The target here is an antibiotic biosynthesis monooxygenase from a cyanobacterium, possibly one domain of a longer protein.

Target: MTILTVIARIQAKPGMEKQMQQDLLDIVKPTRSEAGCITFDLLTDTNNPTIFMLYENWESQAALDAHFEQPYVKRVLAAYEVTLAEPIVANFLRKIEP

Starting binder: SLSPMVEFMILMLPQTYRFIELTSAELAELLRTQGAGSPAAQEAKRRLQRLKAYAESLEVQIQAQIEREERERRARRR

This is the structural model for those sequences.
Amino acid sequence: MTILTVIARIQAKPGMEKQMQQDLLDIVKPTRSEAGCITFDLLTDTNNPTIFMLYENWESQAALDAHFEQPYVKRVLAAYEVTLAEPIVANFLRKIEP
Amino acid sequence: SLSPMVEFMILMLPQTYRFIELTSAELAELLRTQGAGSPAAQEAKRRLQRLKAYAESLEVQIQAQIEREERERRARRR
Repeated sequence: MTILTVIARIQAKPGMEKQMQQDLLDIVKPTRSEAGCITFDLLTDTNNPTIFMLYENWESQAALDAHFEQPYVKRVLAAYEVTLAEPIVANFLRKIEP
Repeated sequence: SLSPMVEFMILMLPQTYRFIELTSAELAELLRTQGAGSPAAQEAKRRLQRLKAYAESLEVQIQAQIEREERERRARRR
């Protein structure tokens, strides 16, 4: 079983930082309650307040697939038309162990 | 059929192309009103170049993920 890690960079339009933060915060607790969610952390860049990051670990791709189908995730994706300054950049990763 | 993960990655392409379109229009207007040497035109030009590079990278990543999922399905069928 290979844990699937996701790192997503999400940049808000200038002036939309608080709205973007709230939109993302609203999905943190529901996401952490999903089956197969190991980690779901919302991070902000220390130098640029428009940049947010999601750091996620999932037990499987099936768990992540189910997450993408959640209505609250679809709502946030739809809201990006208003709040997003640049396209989302997501990387899907596997941890390399020593 | 494509997995929700691949479908999510594919959704980022039209979003990226929309930003390319908007930035191209902004750059054209800035060139007309402020000239190519203006800071705003230079910034819009750099942003446009970055967006185009990302679109190309995203297309590569999507194909790689599709191929990975196909390999994994074949391996599990054994």

Every structure and every effect described below is computed, not measured: each outcome rests on how a structure prediction model scores the interface.

The first round tries M9L plus Q61L. Met9 is on the binder's helix 1 and packs against the target's Phe92. The binder's Gln61, on helix 2, only grazes the target's Ala90. Status of M9L plus Q61L: predicted affinity is diminished versus the starting design, so neither substitution is kept. The model doesn't settle on a placement for either leucine. Leucine is about as greasy as methionine but stiffer and branched, so it may fill the space beside Phe92 less well. That is an inference, and Q61L could share the blame.

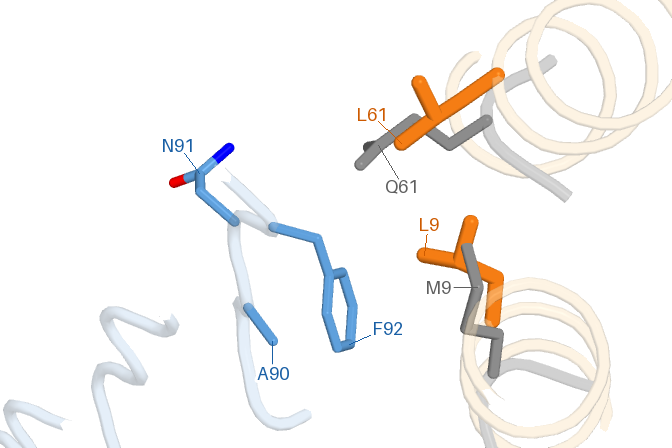
Close-up of M9L and Q61L with the target's Ala90, Asn91 and Phe92; the old side chains are gray, the new ones orange and the target's residues blue. Throughout, dashed lines are the polar contacts of just the one model drawn; only those that persist from model to model count as bonds in the text.

Next comes S3M plus Q15Y. Ser3 is in the loop ahead of helix 1, lightly touching the target's Gln61 and Asp65. Gln15, on helix 1, does more: it packs on the target's Leu84, and its side chain hydrogen-bonds to the backbone of Ile88. The S3M plus Q15Y variant is predicted to engage the target less strongly than the best design so far, which is still the start. No reliable contacts can be read for Met3 or Tyr15. Tyrosine is much bulkier than glutamine, so it probably can't take over Gln15's place without disturbing its surroundings.

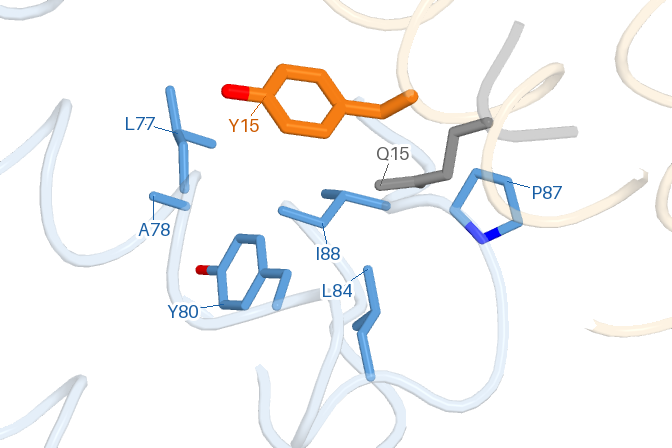
Close-up of Q15Y with the target's Leu77, Ala78, Tyr80, Leu84, Pro87 and Ile88.

R68M plus E69K works near the far end of helix 2. The binder's Arg68 brushes the target's Gln61, and the binder's Glu69 hydrogen-bonds to that same glutamine. Were the binder to take on R68M plus E69K, the predicted result would be a loss of binding, and the start remains the reference. Neither new side chain gets a dependable position. The pair removes one positive charge and turns a negative one positive, which may upset the local arrangement around the target's Gln61, but the contacts don't say which change matters.

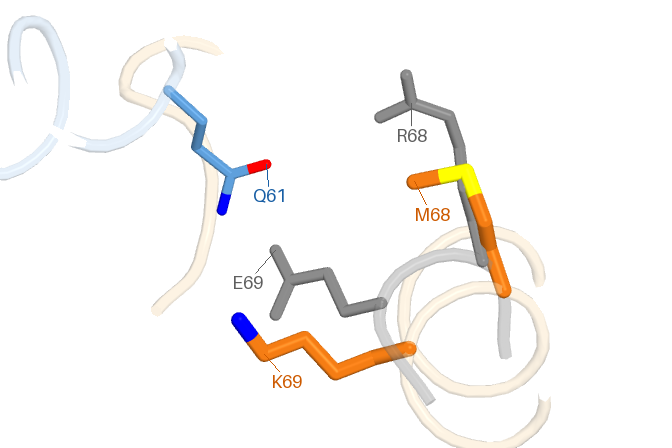
Close-up of E69K and R68M, laid onto the earlier design's pose, with the target's Gln61.

The following round combines P4E with M9L. Pro4, at the beginning of helix 1, packs on the target's Asp65 and Glu69; Met9 sits further along the same helix, against Phe92. Status of P4E plus M9L: predicted affinity is again diminished versus the best design so far, and both substitutions are dropped. The poses of Glu4 and Leu9 are uncertain. The likeliest problem is charge, since P4E brings a negative side chain toward two target residues that are already negative. M9L is also present, so the loss can't be pinned on P4E alone.

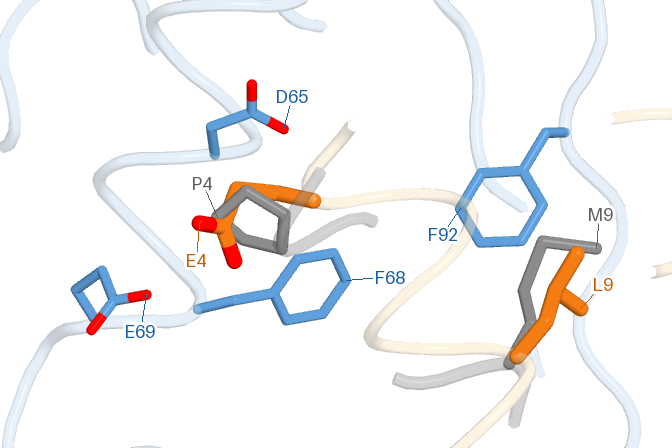
Close-up of P4E and M9L with the target's Asp65, Phe68, Glu69 and Phe92.

R50E plus E69D changes two charged positions on helix 2. Arg50 forms a salt bridge with the target's Glu86, while the binder's Glu69 hydrogen-bonds to the target's Gln61. The R50E plus E69D variant is expected to engage the target less strongly than the best design so far, and it isn't carried forward. No trustworthy contacts emerge for either replacement. R50E swaps an attraction for a probable repulsion, glutamate facing glutamate. E69D keeps its charge but is shorter, so it may contribute too.

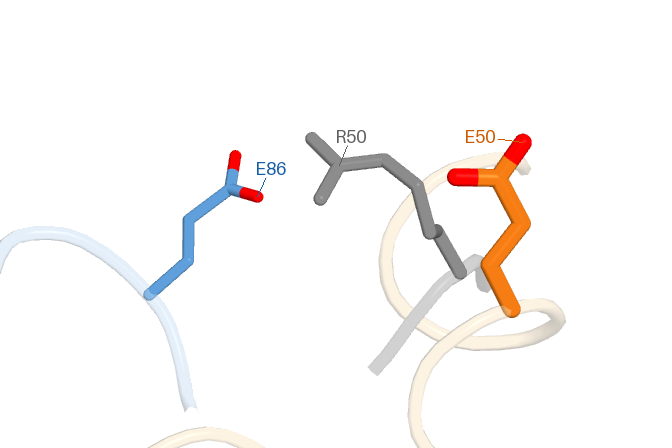
Close-up of R50E with the target's Glu86.

Now a round away from the contact surface: I10M plus V60Q. Ile10 is on helix 1 and Val60 on helix 2, and neither has a steady contact with the target. Were the binder to take on I10M plus V60Q, the predicted result would be an improvement in binding. Both substitutions stay, and this becomes the best design so far. Met10 and Gln60 still don't touch the target. The one newly listed feature is the binder's Arg68 coming close to the target's Arg94, and two like charges shouldn't help. The contacts therefore leave the gain unexplained.

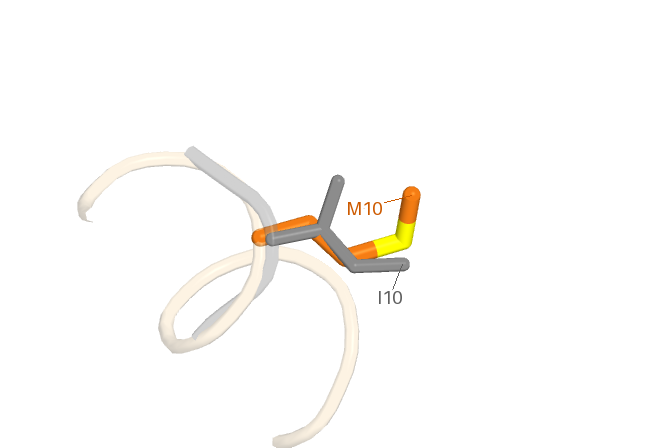
Close-up of I10M, with no target residue close enough to be drawn.

M5S plus Y54Q goes back to the interface. Met5, on helix 1, packs on the target's Gln61 and Phe92, and its backbone hydrogen-bonds to Asp65. Tyr54, on helix 2, packs on the target's Pro87 and Val89, and its side chain hydrogen-bonds to the backbone of Ile88. Status of M5S plus Y54Q: predicted affinity is greatly diminished versus the best design so far, which stands. The model is unsure where Ser5 and Gln54 go. Both substitutions give up greasy surface, and Y54Q also gives up an aromatic ring, so poorer packing is a reasonable guess.

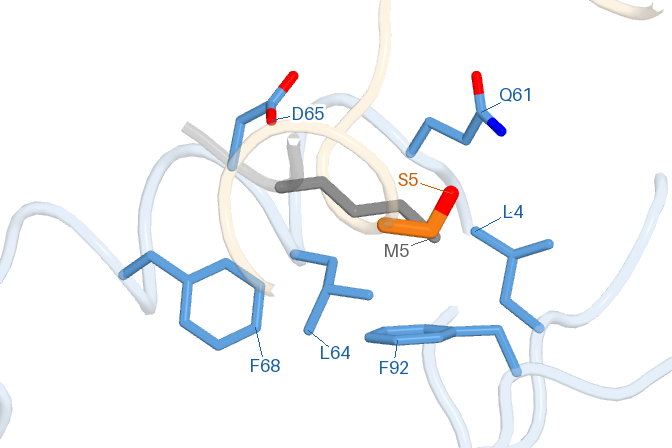
Close-up of M5S with the target's Leu4, Gln61, Leu64, Asp65, Phe68 and Phe92.

R18L plus F19D alters two neighbors on helix 1. Arg18 forms a salt bridge with the target's Glu81. Phe19 packs across the target's loop residues Leu84, Ala85, Glu86 and Pro87. The R18L plus F19D variant is predicted to engage the target far less strongly than the best design so far, and is set aside. Neither Leu18 nor Asp19 has a pose worth interpreting. R18L removes the charge that pairs with Glu81, while F19D replaces a large aromatic with a small negative group near Glu86. Either could plausibly hurt, and the round can't separate them.

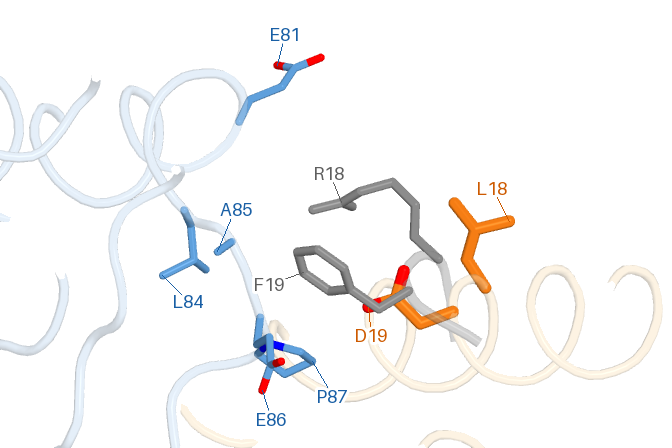
Close-up of F19D and R18L with the target's Glu81, Leu84, Ala85, Glu86 and Pro87.

R47D plus Y54L stays on helix 2. The side chain of Arg47 hydrogen-bonds to the backbone of the target's Ala85, and Tyr54 has the contacts already described, with Pro87, Val89 and the backbone of Ile88. Were the binder to take on R47D plus Y54L, the predicted result would be a large loss of binding, so nothing changes in the best design so far. This time the contacts are readable. Asp47 has no steady partner on the target, and Leu54 keeps only Pro87. Leucine has neither the ring nor the hydroxyl of tyrosine, which fits the thinner contact, though R47D may matter just as much.

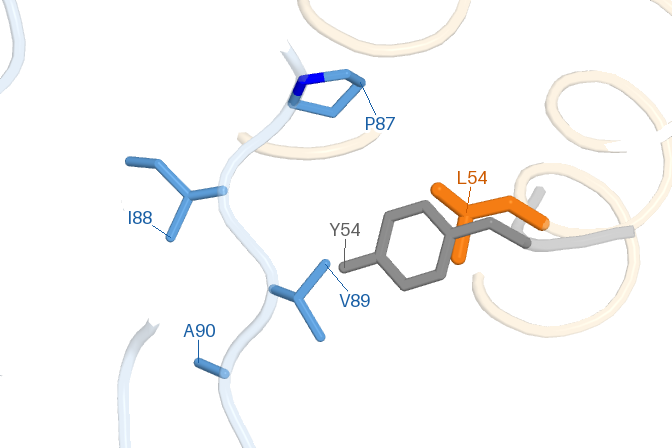
Close-up of Y54L with the target's Pro87, Ile88, Val89 and Ala90.

F19K plus E69R puts a positive charge at each of two sites. Phe19 is the aromatic lying over the target's Leu84 to Pro87 stretch, and the binder's Glu69 is hydrogen-bonded to the target's Gln61. Status of F19K plus E69R: predicted affinity is greatly diminished versus the best design so far, and neither substitution is adopted. Lys19 and Arg69 can't be placed with any confidence. Lysine could in principle attract Glu86, but it is a poor substitute for a flat, greasy ring against leucine, alanine and proline. That is probably part of the story, with E69R an unresolved second factor.

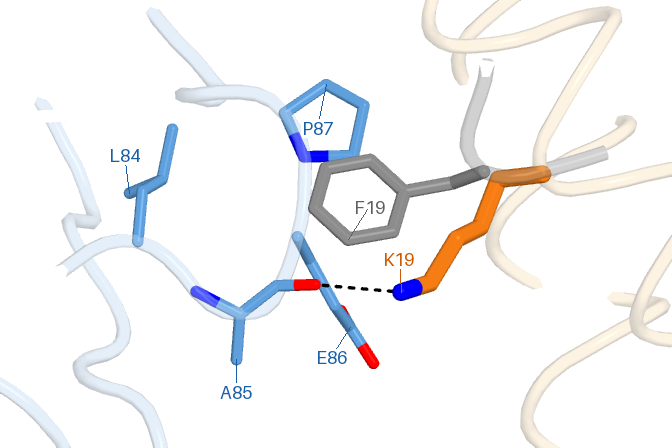
Close-up of F19K with the target's Leu84, Ala85, Glu86 and Pro87.

F19Y plus Y54H is gentler, since both new residues keep a ring. Phe19 still packs on Leu84, Ala85, Glu86 and Pro87, and Tyr54 on Pro87 and Val89 with its hydrogen bond to the backbone of Ile88. The F19Y plus Y54H variant is modelled as engaging the target less strongly than the best design so far, which is retained. Tyr19 packs on Ala85, Glu86 and Pro87 and gains a hydrogen bond to the backbone of Leu84, and His54 keeps all of Tyr54's contacts. What disappears is next door: the binder's Gln15 loses its packing on Pro87 and its hydrogen bond to the backbone of Ile88. That loss may outweigh the new bond.

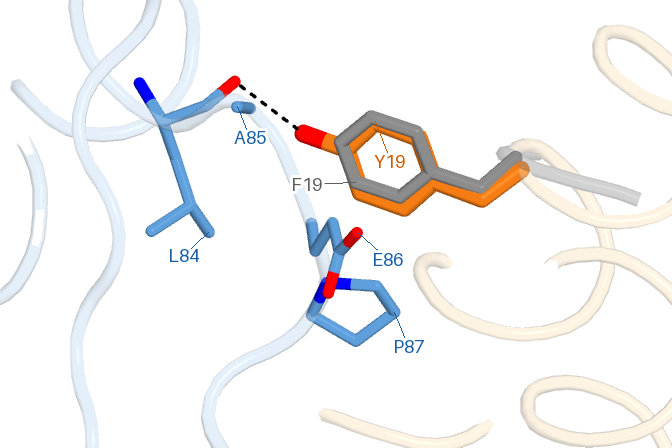
Close-up of F19Y with the target's Leu84, Ala85, Glu86 and Pro87.

M5Q plus Y54F makes one site more polar and the other less. Met5 packs on the target's Gln61 and Phe92 and bonds to Asp65 through its backbone; Tyr54 combines its packing with a side-chain hydrogen bond. Were the binder to take on M5Q plus Y54F, the predicted result would be more or less no change in binding, so the pair isn't carried forward. Gln5 hydrogen-bonds to the target's Gln61, keeps the backbone bond to Asp65 and packs on Phe68 and Phe92. Phe54 still packs on Pro87 and Val89 but loses the bond to Ile88's backbone. Elsewhere, the binder's Phe8 reaches Ala90, while its Gln65 and Glu69 let go of the target's Gln61. Gains and losses seem roughly to cancel.

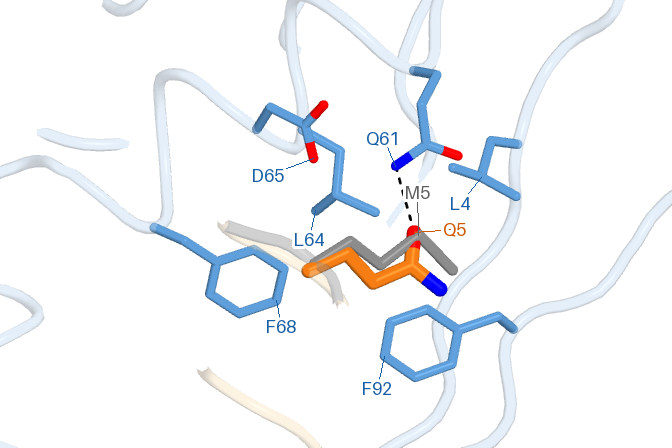
Close-up of M5Q with the target's Leu4, Gln61, Leu64, Asp65, Phe68 and Phe92.

Y54N plus E69D returns to two helix 2 positions. Tyr54 touches Pro87, Val89 and the backbone of Ile88, and the binder's Glu69 hydrogen-bonds to the target's Gln61. Status of Y54N plus E69D: predicted affinity is greatly diminished versus the best design so far, which stays in place. Neither new side chain has a clear position. Asparagine is small, polar and without a ring, so it probably covers Pro87 and Val89 poorly; how much the shorter Asp69 adds is unknown.

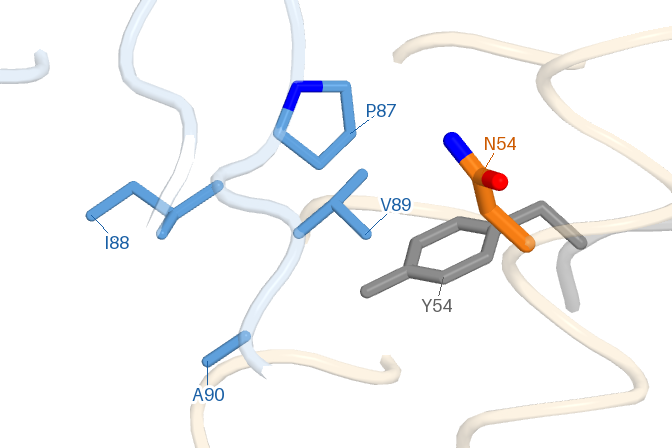
Close-up of Y54N with the target's Pro87, Ile88, Val89 and Ala90.

S3N plus F19Y pairs the lightly touching loop residue, near the target's Gln61 and Asp65, with the aromatic that covers Leu84, Ala85, Glu86 and Pro87. The S3N plus F19Y variant is predicted to engage the target far less strongly than the best design so far, and both substitutions are discarded. The new contacts are too uncertain to read. Tyrosine adds a polar hydroxyl to a ring in mostly greasy surroundings, which may cost something, but such a small change hardly accounts for so large a drop.

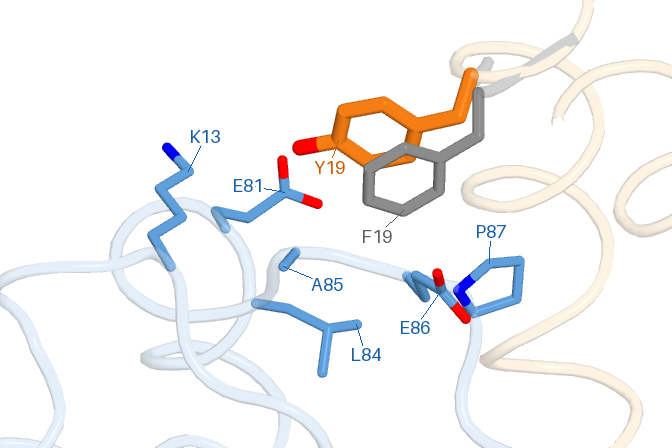
Close-up of F19Y, laid onto the earlier design's pose, with the target's Lys13, Glu81, Leu84, Ala85, Glu86 and Pro87.

R18N plus Q65E touches both helices. Arg18, on helix 1, has its salt bridge with the target's Glu81, and the binder's Gln65, on helix 2, hydrogen-bonds to the target's Gln61. Were the binder to take on R18N plus Q65E, the predicted result would be a large loss of binding, and the best design so far is unchanged. Neither replacement settles into a dependable pose. Asparagine is neutral and can't make a salt bridge with Glu81, a likely contributor; Q65E is a second suspect that this round can't clear.

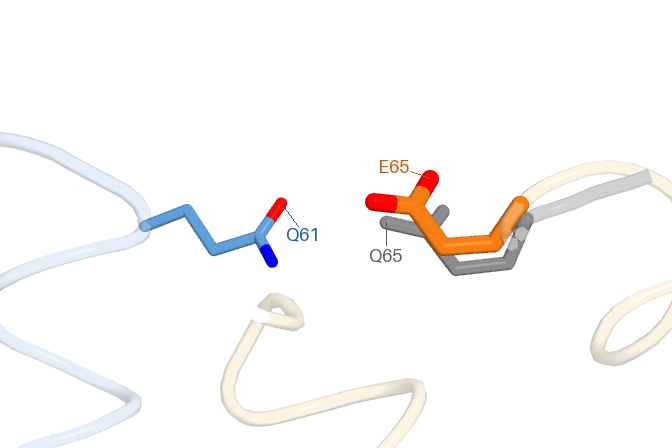
Close-up of Q65E, laid onto the earlier design's pose, with the target's Gln61.

F8I plus R47H comes next. Phe8, on helix 1, packs among the target's Phe68, Leu77 and Phe92. Arg47, on helix 2, hydrogen-bonds to the backbone of Ala85. Status of F8I plus R47H: predicted affinity is greatly diminished versus the best design so far, so Phe8 and Arg47 both stay. No firm placement is available for Ile8 or His47. Isoleucine is greasy but smaller and not aromatic, so it may leave space among those three residues. Histidine is shorter than arginine and may not reach Ala85.

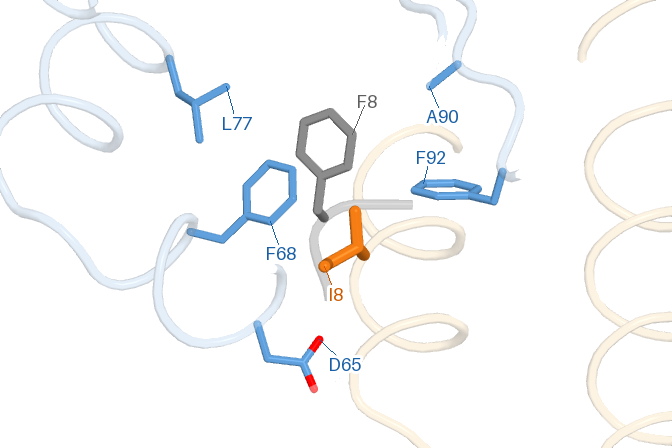
Close-up of F8I with the target's Asp65, Phe68, Leu77, Ala90 and Phe92.

R47I plus Q61M again takes Arg47 with its bond to the backbone of Ala85, now alongside the binder's Gln61, which only skims the target's Ala90 and Asn91. The R47I plus Q61M variant is predicted to engage the target far less strongly than the best design so far, and is not kept. Ile47 has no steady contact with the target, and Met61 makes only a faint one with Ala90 and Phe92. An isoleucine side chain can't hydrogen-bond, so the link to Ala85 is gone, which is the more visible of the two changes.

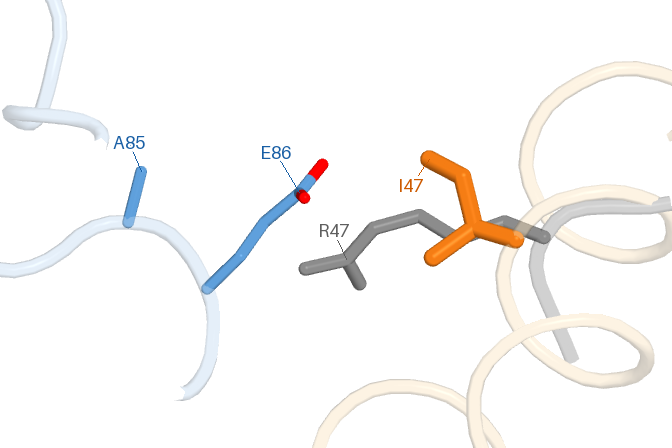
Close-up of R47I with the target's Ala85 and Glu86.

P14R plus K45E lies off the contact surface once more. Pro14 is on helix 1, Lys45 is on helix 2, and neither has a steady contact with the target. Were the binder to take on P14R plus K45E, the predicted result would be a large improvement in binding. Both substitutions are carried forward, on top of I10M and V60Q. Arg14 and Glu45 don't touch the target either, but the binder's Phe8 and Gln15 now pack on Ile88. Proline generally fits poorly inside a helix, so removing it may let helix 1 sit better. That is an inference, and K45E may have a share in it.

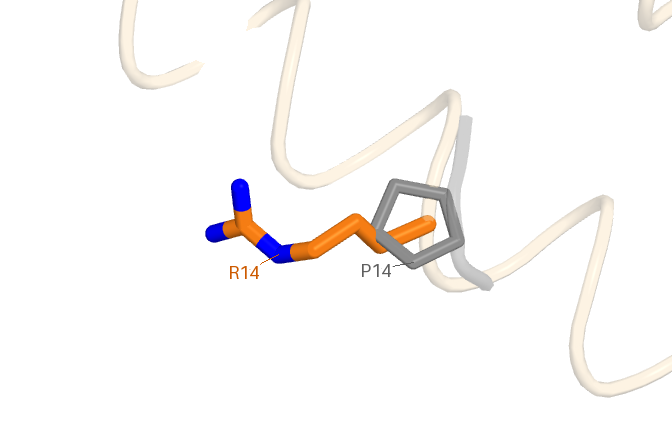
Close-up of P14R, with no target residue close enough to be drawn.

F8N plus F19L tests two helix 1 aromatics together. Phe8 now packs on the target's Phe68, Leu77, Ile88 and Phe92, and Phe19 on Leu84, Ala85, Glu86 and Pro87. Status of F8N plus F19L: predicted affinity is greatly diminished versus the best design so far, and both phenylalanines remain. The new side chains have no clear pose. Asparagine is small and polar in a greasy setting, and leucine lacks a ring, so weaker packing at both sites is the simplest inference.

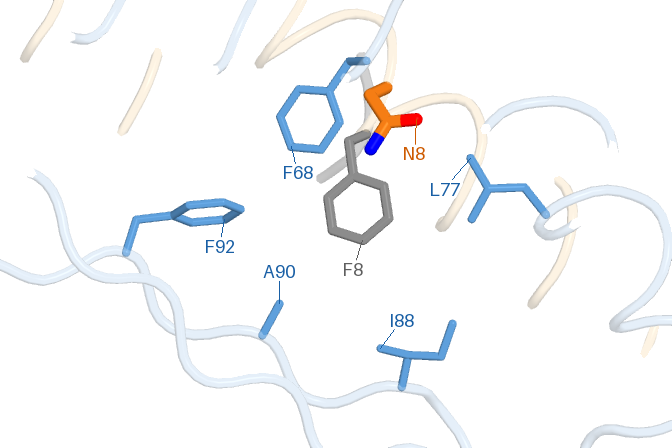
Close-up of F8N with the target's Phe68, Leu77, Ile88, Ala90 and Phe92.

The overall best is the design carrying I10M, V60Q, P14R and K45E, with predicted binding far stronger than the start's.

Final binder: SLSPMVEFMMLMLRQTYRFIELTSAELAELLRTQGAGSPAAQEAERRLQRLKAYAESLEQQIQAQIEREERERRARRR

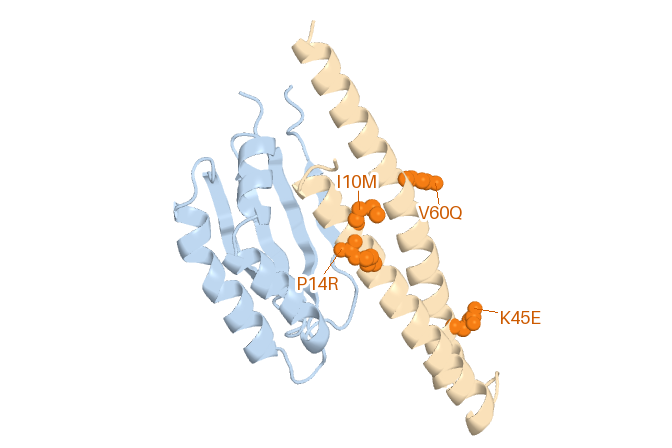
The whole final complex, with the target in pale blue, the binder in pale orange and the side chains that differ from the start as orange spheres.

So what does this target seem to want? The predictions favor a greasy, largely aromatic face on the binder, framed by positive charge. Phe8 belongs among Phe68, Leu77, Ile88 and Phe92, and Phe19 over Leu84 to Pro87. Every replacement at these two sites sits in a losing pair, even tyrosine at 19. Position 54 appears to want a ring against Pro87 and Val89: phenylalanine roughly holds its own alongside M5Q, whereas the pairs with glutamine, leucine or asparagine lose heavily. Position 5 looks more flexible, since glutamine is tolerated in that same pair, while serine appears only in a poor one. Met9 is better left alone than made leucine, as far as two paired rounds can show.

Arginine suits positions 18, 47 and 50, near Glu81, Ala85 and Glu86. Neutral or negative replacements there all come with predicted losses, so avoid extra negative charge near the target's acidic residues, including Asp65 and Glu69 beside Pro4. Gln15 is worth protecting for its contacts with Pro87 and Ile88. The binder's Gln65 and Glu69 are less clear: their changes appear only in losing pairs, yet the M5Q plus Y54F round loses their bonds to the target's Gln61 at little predicted cost.

Finally, both predicted gains come from positions that don't touch the target. Once the contact face is in place, the predictions favor looking behind it, including at a proline within a helix. Because every round changes two residues at once, testing the substitutions singly is the natural way to find out which ones matter.